The target is a four-helix bundle protein from a Patescibacteria bacterium, possibly a single domain of a larger protein. The site is a mostly helical surface that mixes charged, polar and aromatic side chains. The binder is an antibody Fv with a heavy chain (HC) and a light chain (LC). All structures and binding effects described here are predictions, and none has been measured.

Target sequence: MAQYSHLPIYIKTYEFIKFVYRVVQQFRKEYKYSLGAELQQIIWQVLDEIIQTNSLPDSQKKEGIEKISRLFDKFKIRFRLAYEIGLITSKKFSQAQKEFGG

Starting design: VH: EVQLQQSGPELVKPGASVKISCKASGYKSNNVLFNWVKQSHGKNLEWIGLIDLLFGNARYNQKFKGKATLTVDKSSRTAYMELLSLTSEDSAVYYCAREPISELYFDVWGAGTTVTVSS VL: DIQMTQTTSSLSASLGDRVTISCRASQDGDIVVHWYQQKPDGTVNLLIFYTDSLQSGVPSRFSGSGSGTDYSLTISNLEQEDIATYFCQQDDGITRTFGGGTKLEIK

Numbering runs sequentially along each chain rather than following an antibody scheme. Binder residues carry HC or LC, and unmarked residues belong to the target. The starting design is the first running best.

Round 1. HC Leu33, in CDR-H1, only grazes Arg80. Which way does predicted affinity move with HC L33Y?

Result: Essentially nowhere. The tyrosine rests against Arg80 and hydrogen-bonds to Glu84, but these added contacts bring no clear benefit, and the leucine stays.

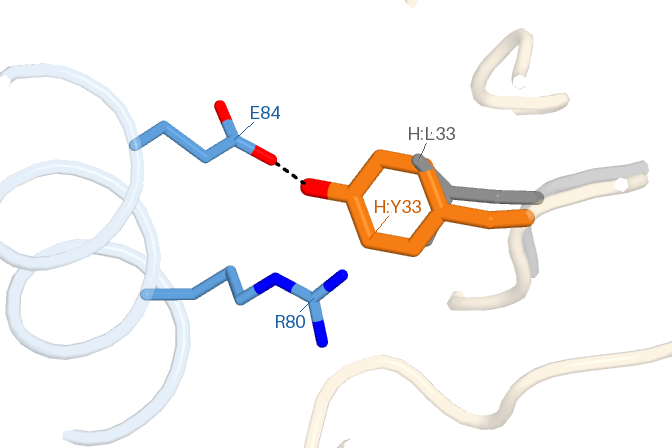
HC L33Y beside Arg80 and Glu84, with the old side chain gray, the new one orange and target residues blue. Dashes in these pictures mark polar contacts in a single prediction; some don't hold up in repeat predictions, and the text doesn't count them.

Round 2. HC Glu103 (CDR-H3) makes a backbone hydrogen bond with Arg80, and LC Gly93 (CDR-L3) makes one with Ser90. LC Asp30 (CDR-L1) lies against Thr89 and Lys91, bonding backbone to backbone with the latter. Is binding predicted to improve with HC E103T, LC D30T and LC G93W?

Result: No, it is far worse, and no reliable binding pose emerges. Tryptophan may crowd a spot that suits tiny glycine, though any of the substitutions could be responsible. All are dropped.

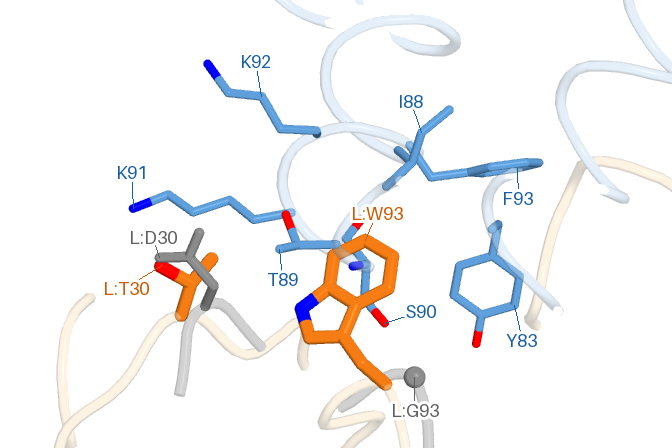
LC G93W and LC D30T, overlaid on the earlier pose, near Tyr83, Thr89, Ser90 and Lys91.

Round 3. HC Glu103 bonds to Arg80, its neighbor HC Leu104 nestles against Tyr83, Ser90 and Phe93, and LC Arg96 (CDR-L3) sits near the similarly charged Arg80. How should HC E103D, HC L104H and LC R96T compare with the running best?

Result: They probably underperform it badly, leaving the pose uncertain. Removing a repulsion might be expected to help, but polar histidine may suit the aromatic patch poorly. The set is discarded.

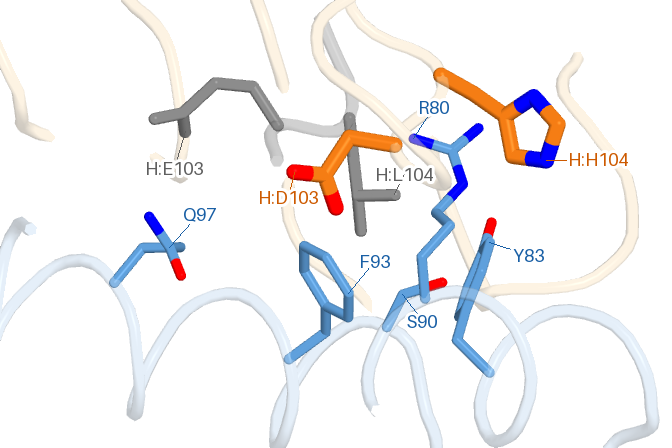
HC E103D and HC L104H, overlaid on the earlier pose, near Arg80, Tyr83, Ser90 and Phe93.

Round 4. LC Thr95, in CDR-L3, has no lasting contact with the target. Is the target expected to be bound less tightly after LC T95S?

Result: No, about equally tightly. Serine also stays clear of the target, so the lost methyl group presumably matters little. Threonine is retained.

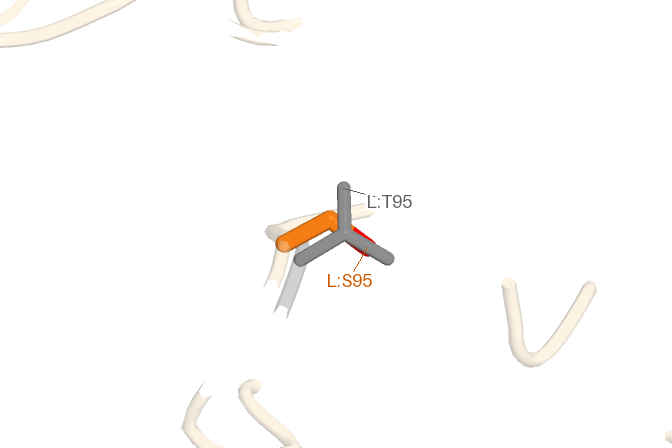
LC T95S, with no target residue near enough to draw.

Round 5. HC Leu33 brushes Arg80, LC Asp52 (CDR-L2) forms a salt bridge with Lys98, and LC Arg96 lies near Arg80. Where does predicted affinity go with HC L33P, LC D52E and LC R96K?

Result: Sharply downward, with no dependable pose. Both LC substitutions preserve charge, so altered side-chain geometry or proline's backbone constraint may be the cause. None is kept.

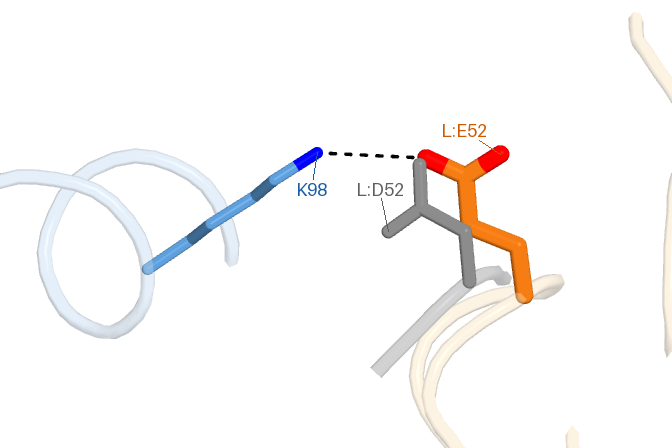
LC D52E beside Lys98.

Round 6. HC Glu99, in CDR-H3, forms a salt bridge with Arg80. Does the modelled binder hold the target better with HC E99M?

Result: No, about the same. Methionine hardly reaches Arg80, but HC Leu33 now leans on that residue and HC Arg59 (CDR-H2) forms a salt bridge with Glu84. These gains may offset the lost bridge. The running best is unchanged.

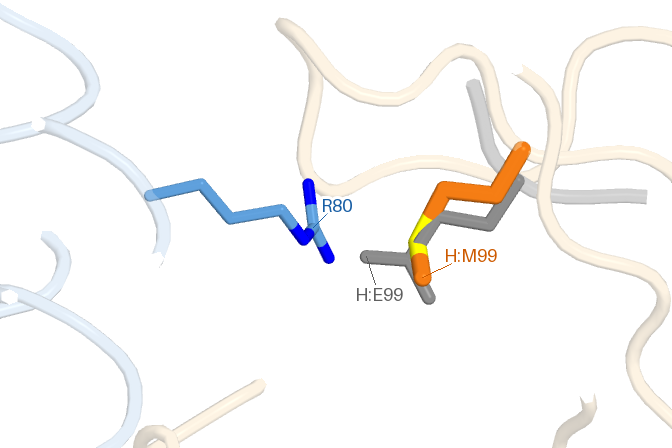
HC E99M beside Arg80.

Round 7. HC Leu104 occupies the Tyr83, Ser90 and Phe93 patch, LC Val32 (CDR-L1) touches Ser90, and LC Asp52 pairs with Lys98. How are HC L104R, LC V32D and LC D52T likely to fare against the running best?

Result: They probably fall far short, and the complex cannot be modelled with confidence. Charges replace nonpolar contact residues and could be costly to bury, while the partner for Lys98 is also lost. The set is rejected.

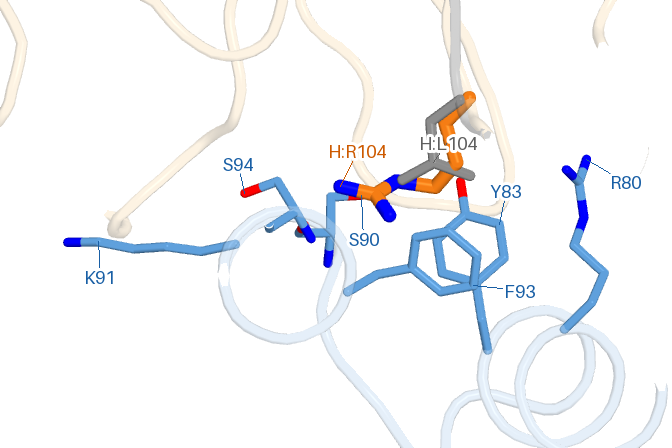
HC L104R, overlaid on the earlier pose, near Arg80, Tyr83, Ser90 and Phe93.

Round 8. HC Ser102 (CDR-H3) touches Lys76 and makes a backbone hydrogen bond with Gln97. HC Glu103 bonds to Arg80, and LC Asp52 to Lys98. Does predicted binding loosen after HC S102A, HC E103P and LC D52P?

Result: Yes, greatly, and no trustworthy pose remains. Proline restricts the backbone and lacks an amide hydrogen, so either loop could be distorted. Nothing carries forward.

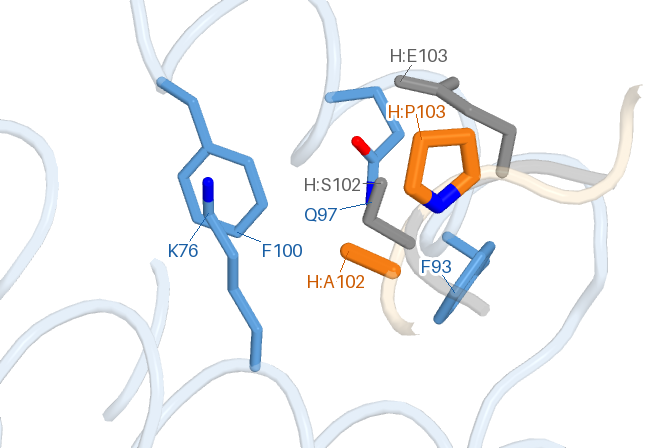
HC S102A and HC E103P near Lys76, Phe93 and Gln97.

Round 9. HC Asn30 (CDR-H1) makes no persistent target contact, while HC Glu99 and HC Glu103 both engage Arg80. Which direction does computed affinity take with HC N30D, HC E99M and HC E103R?

Result: Upward, and this becomes the running best. HC Arg103 keeps the backbone bond to Arg80 and also lies along Gln97, hydrogen-bonding to it. HC Asp30 stays out of contact. The methionine and the accompanying shifts resemble round 6, and LC Val32 now meets Lys91. Since HC E99M alone is neutral, arginine's long reach is a plausible explanation, but it is not isolated.

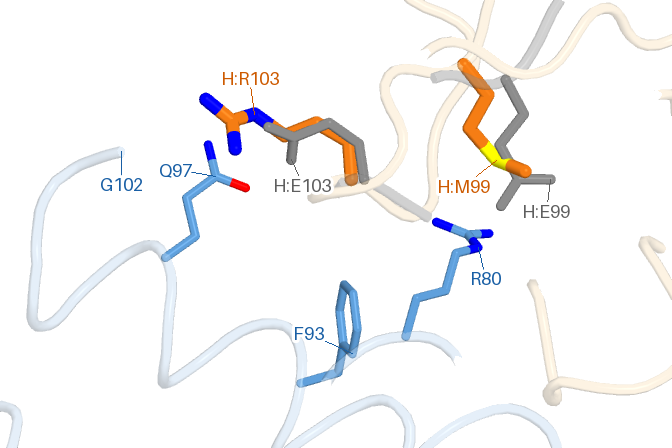
HC E103R and HC E99M near Arg80, Phe93 and Gln97.

Round 10. In the running best, HC Ser102 rests against Lys76. Is the target predicted to be bound better with HC S102M?

Result: Yes, better, and the substitution is kept. Methionine retains Lys76 and extends to Phe79, while HC Phe55 meets Ile77 and HC Ile101 meets Lys76. A flexible nonpolar chain likely covers the aromatic ring and lysine's hydrocarbon stem more fully than serine can.

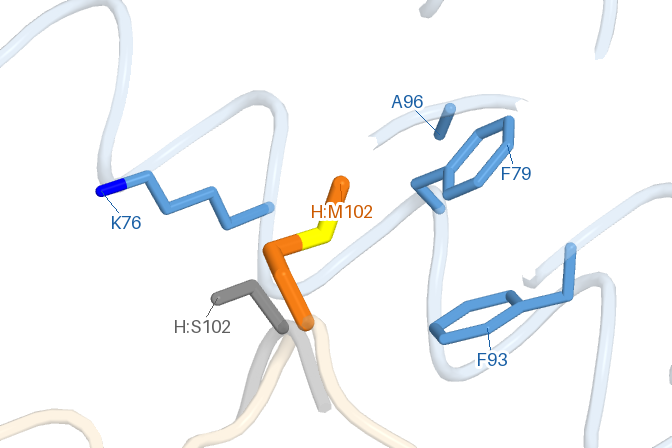
HC S102M among Lys76, Phe79, Phe93 and Ala96.

Round 11. HC Asn31 (CDR-H1) hydrogen-bonds to Asp73, HC Leu33 leans on Arg80, and HC Met102 covers Lys76 and Phe79. How should HC N31Q, HC L33P and HC M102D measure up to the running best?

Result: They probably match it, and are not adopted. HC Gln31 and HC Pro33 lose touch with the target, and the packing gained in round 10 disappears, as does LC Val32's contact with Lys91. However, HC Asp102 forms a salt bridge with Lys76 and LC Asp52 regains Lys98, so charge pairing may compensate.

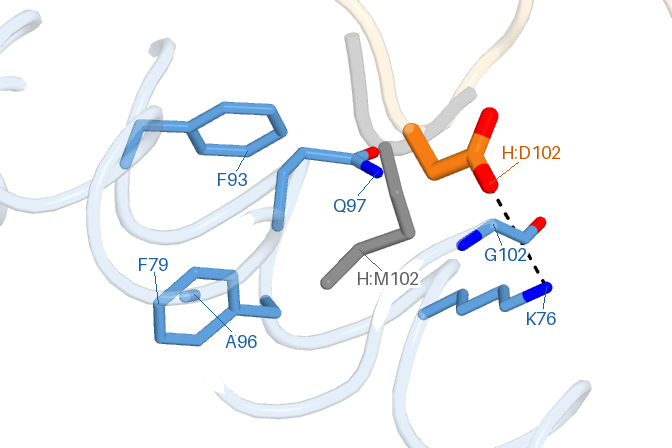
HC M102D near Lys76, Phe79 and Phe93.

Round 12. LC Ser53, in CDR-L2, makes no regular contact with the target. Will modelled binding be weaker after LC S53E?

Result: No, about as tight. The glutamate finds no partner, which likely explains why its charge has little effect. Serine stays.

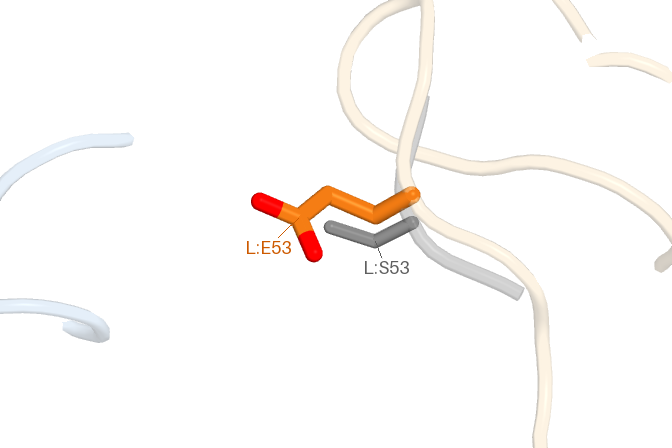
LC S53E, with no target residue within drawing range.

Round 13. LC Asp92, in CDR-L3, only skims Tyr83 and Ser90. Which way does LC D92N shift predicted affinity?

Result: It stays about level. The similarly shaped asparagine makes the same faint contacts, suggesting that the charge is dispensable. The running best stands.

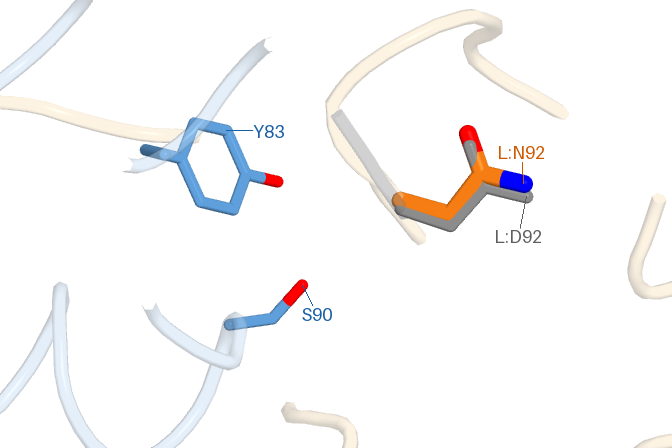
LC D92N beside Tyr83 and Ser90.

Round 14. LC Tyr50, in CDR-L2, lies across Ser94 and Gln97. Is binding expected to be better with LC Y50L?

Result: No, worse, so tyrosine stays. Leucine touches Ser94 and Lys98 but leaves Gln97, which trades its hydrogen bond with HC Arg103 for one with HC Tyr105. Lys91 gains a salt bridge to LC Asp30 but loses LC Val32. The broad ring may be what supports the arrangement around Gln97.

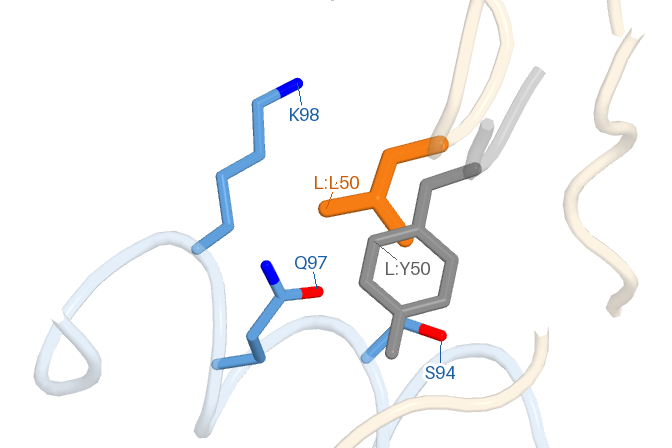
LC Y50L near Ser94, Gln97 and Lys98.

Round 15. HC Leu104 still sits against Tyr83, Ser90 and Phe93. How is HC L104Y likely to compare with the running best?

Result: It probably does far worse, yielding no credible pose, and is dropped. Here the effect traces to a single substitution. The patch seems to need a compact nonpolar side chain, which would also fit the histidine and arginine rounds.

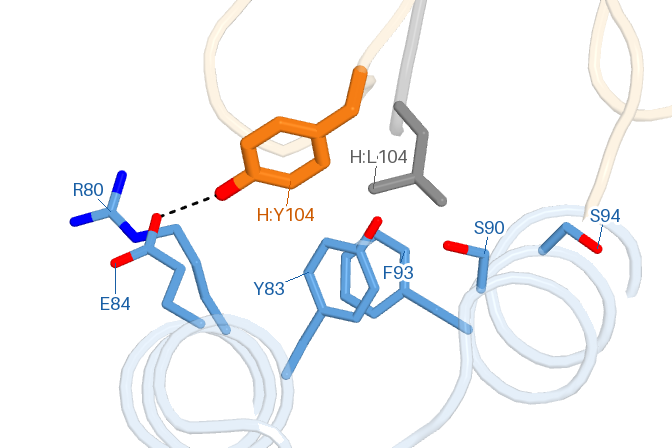
HC L104Y near Arg80, Tyr83, Ser90 and Phe93.

Round 16. HC Asn31 hydrogen-bonds to Asp73. Will the target be held less tightly in the model after HC N31L?

Result: No, more tightly, giving a new running best. Leucine settles against Asp73, Lys76 and Ile77, although HC Leu33 slips off Arg80. Covering this partly nonpolar surface probably outweighs a hydrogen bond that water could equally supply.

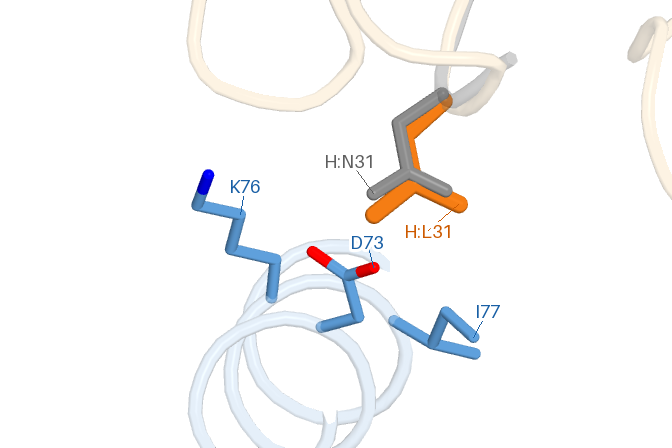
HC N31L against Asp73, Lys76 and Ile77.

Round 17. HC Leu104 contacts Tyr83, Ser90 and Phe93, HC Tyr105 (CDR-H3) brushes Gln97, and LC Tyr50 spans Ser94 and Gln97. Where does predicted affinity head with HC L104I, HC Y105K and LC Y50S?

Result: Steeply downward, and the set is discarded. Isoleucine keeps leucine's partners, lysine makes no stable contact, and serine hydrogen-bonds to Ser94. HC Arg103 loses its bond to Gln97, and LC Asp30 its backbone bond to Lys91, despite some contacts gained elsewhere. Losing the LC Tyr50 ring may contribute, as in round 14, but the other substitutions cannot be cleared.

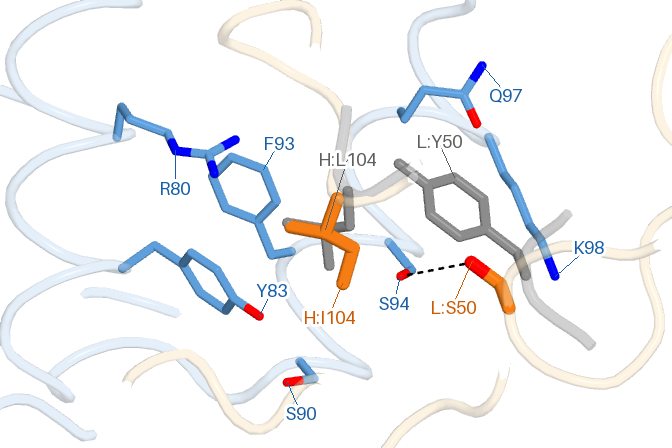
HC L104I and LC Y50S near Tyr83, Ser90, Phe93, Ser94 and Gln97.

The best design overall comes from round 16 and carries HC N30D, N31L, E99M, S102M and E103R, with the LC unchanged. It is predicted to bind far better than the start, through a confidently modelled interface.

Final design: VH: EVQLQQSGPELVKPGASVKISCKASGYKSDLVLFNWVKQSHGKNLEWIGLIDLLFGNARYNQKFKGKATLTVDKSSRTAYMELLSLTSEDSAVYYCARMPIMRLYFDVWGAGTTVTVSS VL: DIQMTQTTSSLSASLGDRVTISCRASQDGDIVVHWYQQKPDGTVNLLIFYTDSLQSGVPSRFSGSGSGTDYSLTISNLEQEDIATYFCQQDDGITRTFGGGTKLEIK

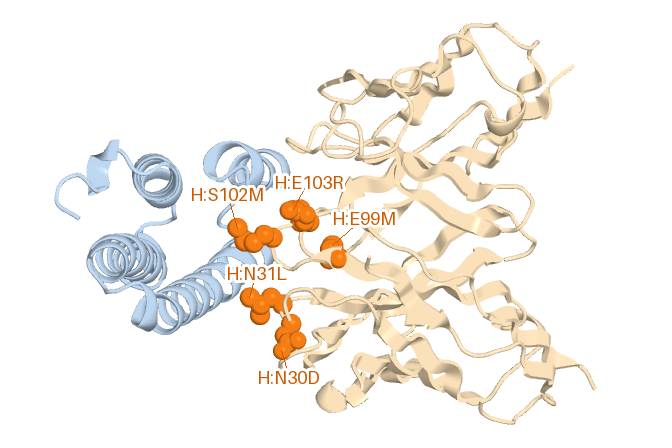
The whole final complex, with the target pale blue, the binder pale orange and side chains that differ from the start as orange spheres.

The predictions favor nonpolar coverage around Lys76, Ile77 and Phe79, with leucine at HC 31 and methionine at HC 102, supported by HC Phe55 and HC Ile101. They favor leucine at HC 104 against Tyr83, Ser90 and Phe93, and an aromatic ring at LC 50 over Ser94 and Gln97. The favored design also has HC Arg103 reaching Gln97, HC Arg59 pairing with Glu84, and backbone hydrogen bonds from CDR-H3 to Arg80, LC Asp30 to Lys91, and LC Asp91 and LC Gly93 to Tyr83. Its salt-bridge partner at HC 99 is something Arg80 appears able to do without.

The predictions argue against enlarging HC Leu104 or shrinking LC Tyr50. With less certainty, because these substitutions come in groups, they also disfavor charge at HC 104 or LC 32, bulk at LC 93, and proline at HC 103 or LC 52.